The target is an amidase from Mycobacterium sp. 852002-40037_SCH5390672, possibly just one domain of it: MLRKQPAAVLAVSVLLLAACSQSRPVATTAAPTTAMSTAPAAPVHGNQVAIDGFAFEPASVTVAAGTTVTWTNRDEEPHTVAASDGSFHSPGMGTGATFAHTFSTAGTFDYVCSIHPMMRGTVVVTG

The starting binder is a 124-residue nanobody: QVQLVESGGGLVQPGGSLRLSCAASGFISGIKEMAWFRQAPGKEREGVSWLGLRTGRTTYVDSVKDRFTISRHNANNTVYLQMNMLKPEDTAIYYCAAYEFTSGSGYYDFTPYWGQGTQVTVSS

Backbone model:
Amino acid sequence: MLRKQPAAVLAVSVLLLAACSQSRPVATTAAPTTAMSTAPAAPVHGNQVAIDGFAFEPASVTVAAGTTVTWTNRDEEPHTVAASDGSFHSPGMGTGATFAHTFSTAGTFDYVCSIHPMMRGTVVVTG
Amino acid sequence: QVQLVESGGGLVQPGGSLRLSCAASGFISGIKEMAWFRQAPGKEREGVSWLGLRTGRTTYVDSVKDRFTISRHNANNTVYLQMNMLKPEDTAIYYCAAYEFTSGSGYYDFTPYWGQGTQVTVSS
């Protein structure tokens, strides 16, 4: 058996998921059934991040608290989305895989690809 | 199983050069990327350079950019790290890593295979 070591960052941050479980992002509550309350939790500045060319695009995204941000890997190489403070970590993402995380609390969340740590990104969450 | 064997480490003076080799063998059909990591005394292991095996794409951390070059031998699964303009802070054990996809695209457990490492010491 070769020295295949699990990336400690990759495996088992299961408990982190439990910590931030139930925000109320569905408080659209009906609602933005009005054109004007269209998903008030929806991103003001976009909530989609592509992973392409060993980069997160855009490298910085700004969203309101309660927004779900989605990453999509467009590279052939595998990537992850790993918060620098350890608060979220995707599994290994092959081509076309997505990862989503809901940001319930205002703050600045820096992240990297744990495989390629020069790949950096930031989510700015506004209250 | 995949086996990775590093070689080429040694003692060198500041400003000198070394070339590390990593030979991959075993069941390697799923390996998509190979990389060099290093661990200096008292520090965490850190990535240095990556090579995509199909695309040929290379990436480097800033501290080694323009001094180190990752490359591969066309005829086999050997990856090299050419290290030029070596500095005392480059002193570390250098590890080869190989990344395998065990299934198609999508989500999966992903861990690299590691070699045993080769020591590089840069000192006057």

Residues are numbered sequentially along each chain, not by an antibody scheme. The site is mostly loops, built around the target's Phe54, an acidic stretch from Asp75 to Glu77, Pro78, the segment from Pro91 to Thr98, and a largely hydrophobic run from Ile115 to Met118. The nanobody's CDR1 reaches His116, its CDR2 spans Phe54, the acidic stretch and the hydrophobic run, and its CDR3 lies along Pro91 to Thr98 while also touching Pro78 and Ile115. All structures and binding changes here are computational predictions, not measurements. Each mutant of the nanobody is compared with the working design, the best one so far.

The first mutant changes Tyr99 to Phe and Gly106 to Ala, both in CDR3, and predicted binding stays about the same. Phe99 rests on the target's Ile115 as tyrosine did. Ala106 keeps the backbone hydrogen bond to Gly94 and adds a contact with Ala97, in a shifted pose. Neither mutation is kept.

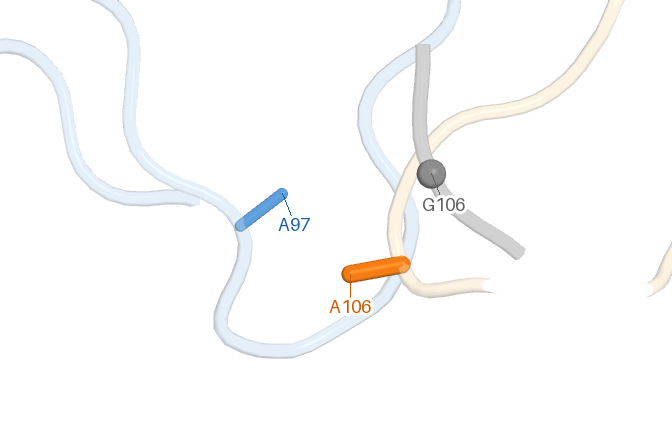
Gly106 to Ala near the target's Ala97, with the old side chain gray, the new one orange and target residues blue. Each close-up shows one of several predicted models, with close polar atoms joined by dashes; a bond that most other predictions lack is treated as absent in the text.

Changing Glu33 to Tyr in CDR1 and Phe101 to Val in CDR3 is predicted to weaken binding greatly. Glu33 hydrogen-bonded to the target's His116 and Phe101 covered Pro78, but the mutant cannot be placed reliably. Crowding by the tyrosine or lost packing at 101 could be responsible, and the pair is dropped.

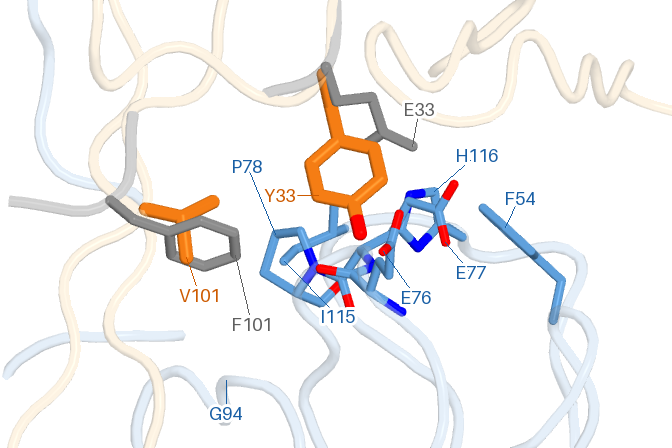
Glu33 to Tyr and Phe101 to Val, overlaid on the earlier pose near the target's Pro78, Ile115 and His116.

Phe101 to Asn with Tyr113 to Trp, both in CDR3, leaves the expected affinity essentially unchanged. Asn101 trades packing on the target's Pro78 for a hydrogen bond to the Glu76 backbone, and neither residue at 113 makes a lasting contact. The ring at 101 seems replaceable, though the mutant is not adopted.

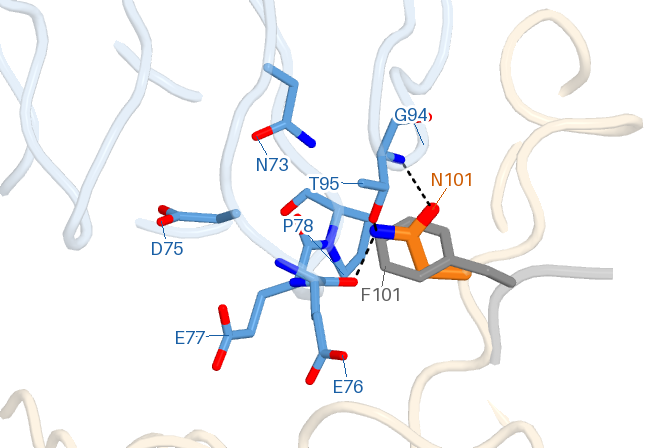
Phe101 to Asn beside the target's Glu76 and Pro78.

Tyr107 to Asn, in CDR3, makes no real difference to the modelled interaction. Tyrosine lay against the target's Pro91 and Thr98 and hydrogen-bonded to the Thr98 backbone. Asparagine holds only Pro91 and the pose moves, surprisingly without a net cost. Tyr107 stays.

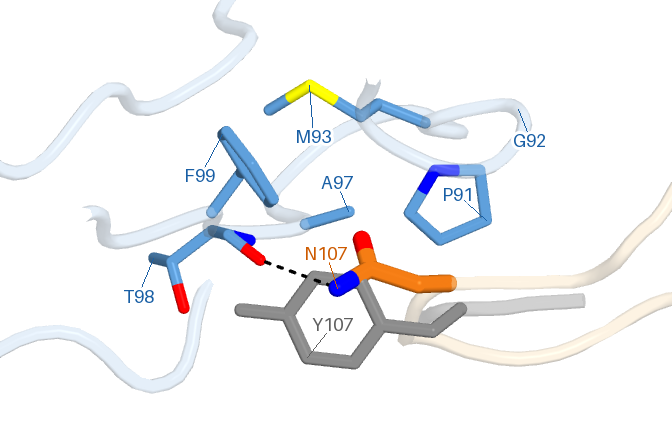
Tyr107 to Asn near the target's Pro91 and Thr98.

With Ser105 to Ile, also in CDR3, predicted binding is again level. Both side chains merely graze the target's Thr95, so the added hydrophobic bulk probably has little to bury against. Serine is retained.

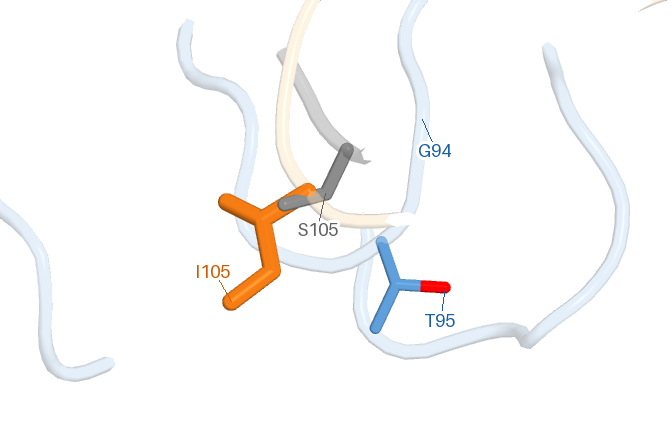
Ser105 to Ile beside the target's Gly94 and Thr95.

Tyr108 to Leu, further along CDR3, is predicted to bind about as well as the working design. Leucine loses the ring's contact with the target's Gly94 but preserves the backbone hydrogen bond to Gly92, which needs no particular side chain. It is not carried forward.

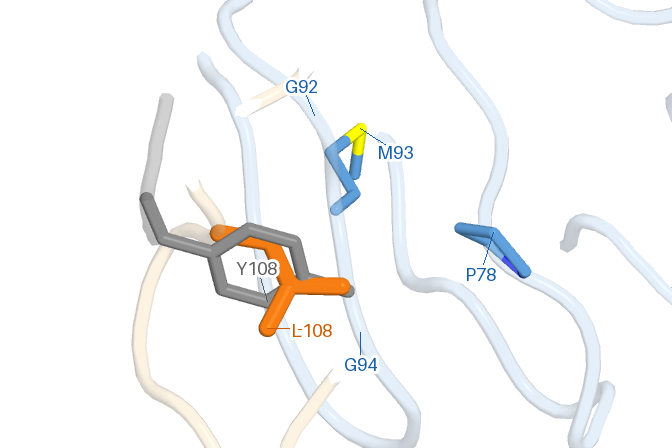
Tyr108 to Leu beside the target's Gly92 and Gly94.

Combining Thr55 to Tyr in CDR2 with Pro112 to Tyr in CDR3 brings neither a predicted gain nor a loss. Position 55 swaps a hydrogen bond to the target's Glu77 for packing on Glu76. Pro112 only brushed Arg3 and Lys4, whereas Tyr112 makes a backbone hydrogen bond to Gln5. The binder's Arg54 loses its salt bridge to Glu76 while its Arg57 gains one to Asp75. These exchanges may cancel, and the working design stands.

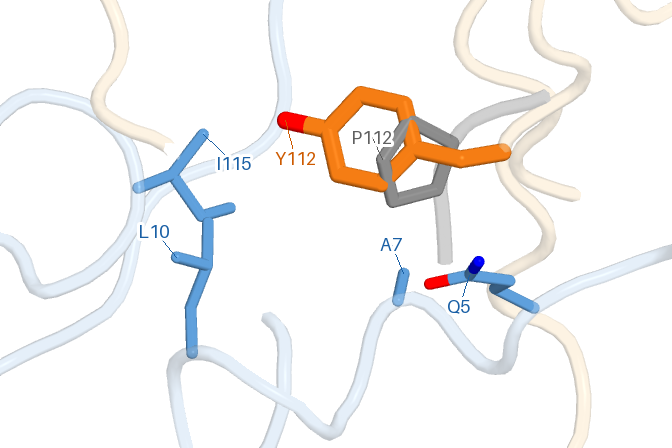
Pro112 to Tyr near the target's Gln5, Ala7 and Leu10.

Arg54 to Tyr, in CDR2, has little effect on expected affinity. The salt bridge to the target's Glu76 goes, and tyrosine finds no stable partner. As the pose adjusts, the binder's Thr55 settles on Glu76 and its Arg57 pairs with Glu77, suggesting that neighbours can cover the acidic stretch. Arg54 remains.

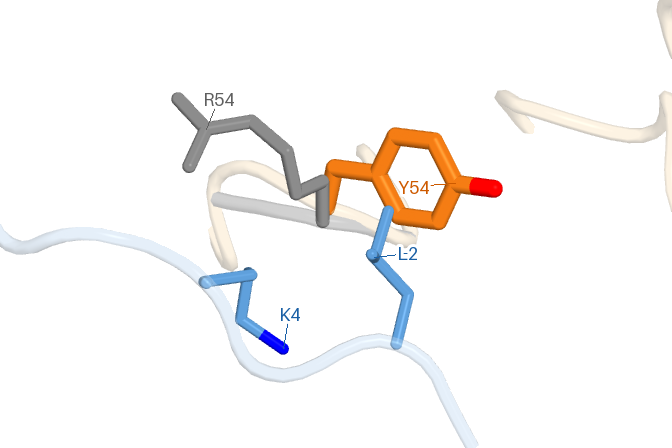
Arg54 to Tyr with the target's Leu2 and Lys4.

The CDR3 pair Tyr108 to Phe and Thr111 to Ser also leaves the modelled interaction much as it was. Phe108 lies against the target's Gly92 and Met93 but lacks the backbone bond to Gly92, so even that bond can apparently be traded for packing. Ser111 skims Lys4 to Ala7, where threonine had no firm contact. Both are set aside.

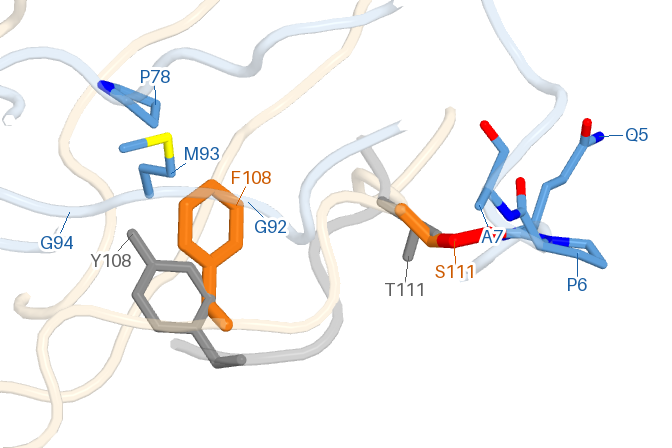
Tyr108 to Phe and Thr111 to Ser near the target's Gly92, Met93 and Gln5 to Ala7.

Lys32 to Leu in CDR1 with Pro112 to Lys in CDR3 is predicted to strengthen binding. Neither new residue touches the target consistently, and the proline's faint contact with Arg3 and Lys4 disappears. The binder's Arg57 gains a salt bridge to Asp75, but that also appeared in a neutral mutant, so the contacts do not explain the gain. This becomes the working design.

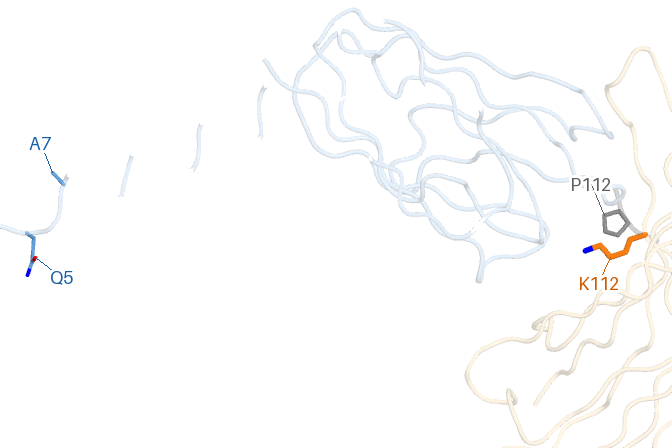
Pro112 to Lys near the target's Gln5 and Ala7.

Gly106 to Leu and Phe110 to Val, both in CDR3, are together expected to enhance affinity. Leu106 retains the backbone bond to the target's Gly94 and reaches Ala97, while Val110 contacts Ile115 as phenylalanine did. The binder's Tyr99 now hydrogen-bonds to the Ile115 backbone, perhaps because the smaller valine lets the loop settle. Alanine at 106 reached Ala97 without a gain, so that contact alone is a poor explanation. Both mutations are kept.

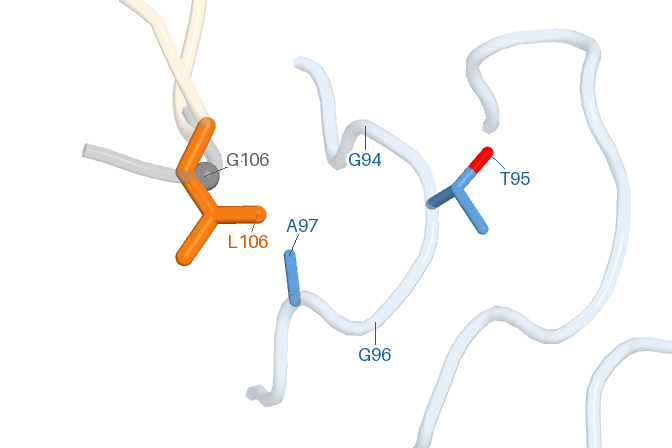
Gly106 to Leu beside the target's Gly94 to Ala97.

Tyr107 to Asp gives a large predicted loss. Tyrosine now spans the target's Pro91, Ala97 and Thr98, and aspartate keeps only Pro91. The pose shifts, the binder's Leu106 loses both Gly94 and Ala97, and its Thr59 leaves Met118. Since the similarly sized asparagine was tolerated earlier, either the charge suits this uncharged patch badly or the altered loop depends more on the ring. The mutant is discarded.

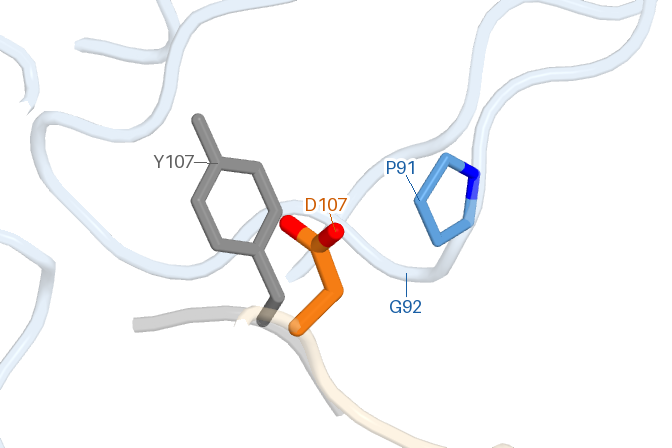
Tyr107 to Asp near the target's Pro91 and Gly92.

Thr59 to Trp in CDR2, together with Tyr107 to Gln, is predicted to bind more weakly. Threonine touched the target's Phe54 and Met118, but tryptophan keeps just Met118. Gln107 holds only Pro91, the pose moves, and the binder's Arg57 loses its bridge to Asp75. Either mutation could be responsible, and neither is retained.

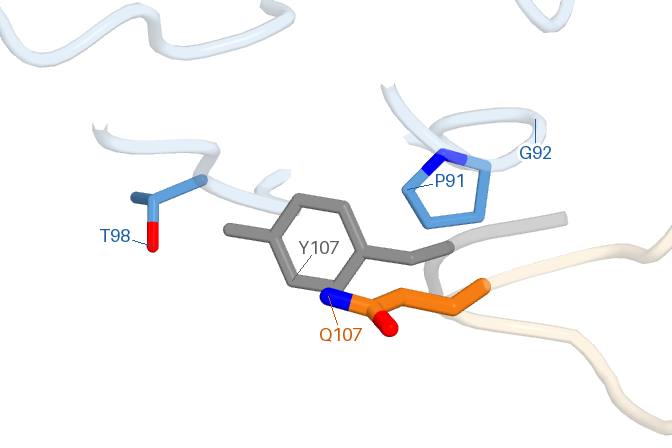
Tyr107 to Gln near the target's Pro91, Gly92 and Thr98.

With Ile28 to Thr in CDR1 and Ser103 to Gly in CDR3, the modelled interaction gets stronger. Neither position makes a lasting target contact before or after, so any effect is presumably indirect, perhaps through loop shape. The pair joins the working design.

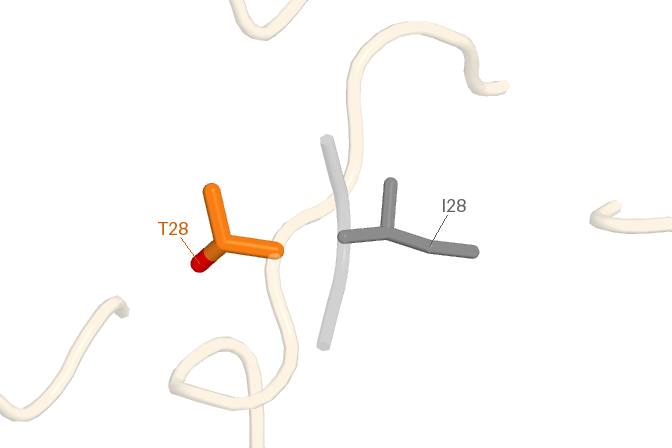
Ile28 to Thr, with no target residue close enough to draw.

Glu33 to Ile, on its own, is predicted to bind more tightly. Glutamate's hydrogen bond and packing with the target's His116 give way to packing on Pro78 and Ile115. The gain comes even though the binder's Thr55 leaves Glu76, its Arg57 loses a bridge to Glu77, and its Tyr108 leaves Pro78. A compact hydrophobic side chain probably suits this nonpolar spot better than a carboxylate, while the earlier tyrosine may have been too large. Ile33 is carried forward.

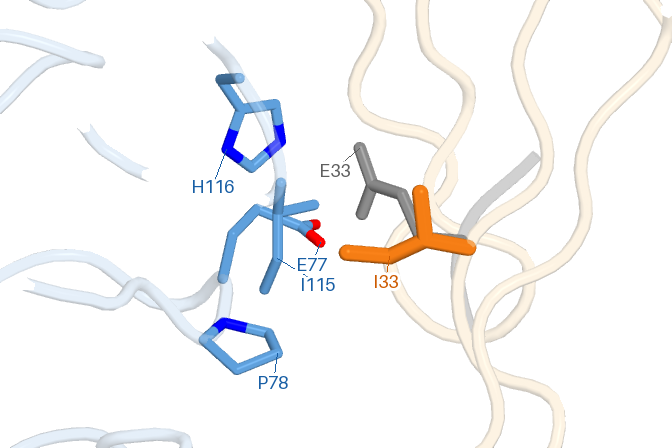
Glu33 to Ile among the target's Glu77, Pro78, Ile115 and His116.

Ser105 to Gly with Leu106 back to Gly leaves predicted affinity about where it was. Position 105 has no regular partner either way. Gly106 gives up the target's Ala97 but keeps the backbone bond to Gly94, again suggesting that the main chain matters more than the side chain here. The working design is unchanged.

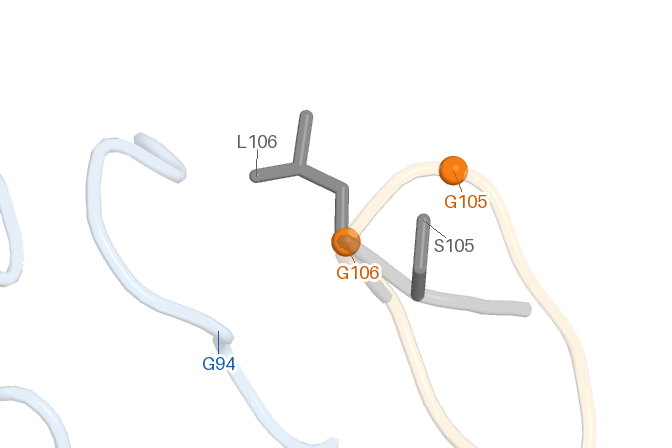
Ser105 to Gly and Leu106 to Gly beside the target's Gly94.

Gly52 to Asp in CDR2 with Tyr99 to Gly in CDR3 is expected to reduce affinity sharply. Gly52 sat at the edge of the target's Glu77, and Tyr99 both packed against Ile115 and hydrogen-bonded to its backbone. No trustworthy pose emerges for the mutant. Repulsion between acids and removal of the ring are both plausible causes, and the pair is dropped.

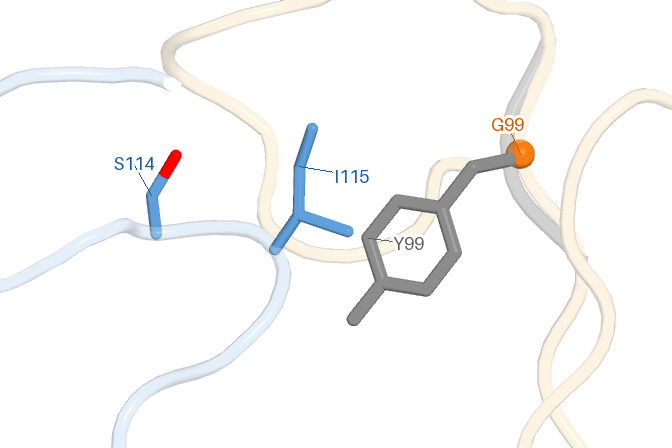
Tyr99 to Gly, overlaid on the earlier pose near the target's Ser114 and Ile115.

The best design overall is the one completed by Glu33 to Ile: QVQLVESGGGLVQPGGSLRLSCAASGFTSGILIMAWFRQAPGKEREGVSWLGLRTGRTTYVDSVKDRFTISRHNANNTVYLQMNMLKPEDTAIYYCAAYEFTGGSLYYDVTKYWGQGTQVTVSS

It also carries Ile28 to Thr, Lys32 to Leu, Ser103 to Gly, Gly106 to Leu, Phe110 to Val and Pro112 to Lys. Its modelled interface is confident, and it is predicted to bind far more tightly than the starting nanobody.

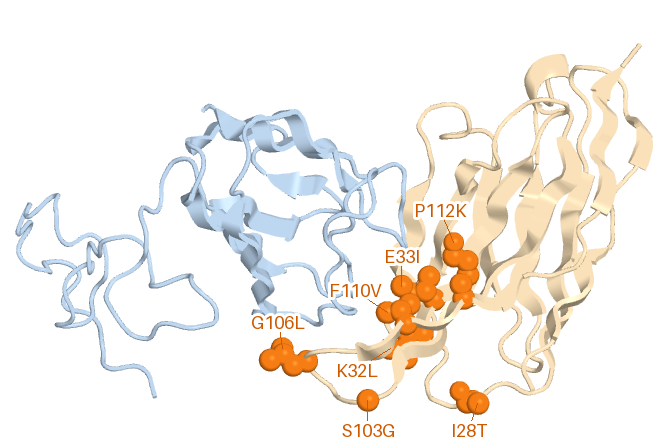
The final complex, with the target pale blue, the binder pale orange and the mutated side chains as orange spheres.

For this target, the predictions favor hydrophobic cover over Pro78 and Ile115 to Met118. On the binder, that means a compact aliphatic residue at 33, the only gain traced to a single mutation, and probably an aromatic at 99. Phe101, Trp50 and the framework's Phe37 and Val61 complete that surface, though the last three were never varied. Along the target's Pro91 to Thr98, the favored arrangement has backbone hydrogen bonds from binder positions 106 and 108, whose side chains can vary, and tyrosine at 107. In CDR2, Thr55 and Arg57 meet the target's acidic stretch, and Thr59 fits against its Phe54 and Met118. The clearest thing to avoid is aspartate at 107. Tyr33 with Val101, Trp59 with Gln107, and Asp52 with Gly99 are also disfavored, though only as pairs.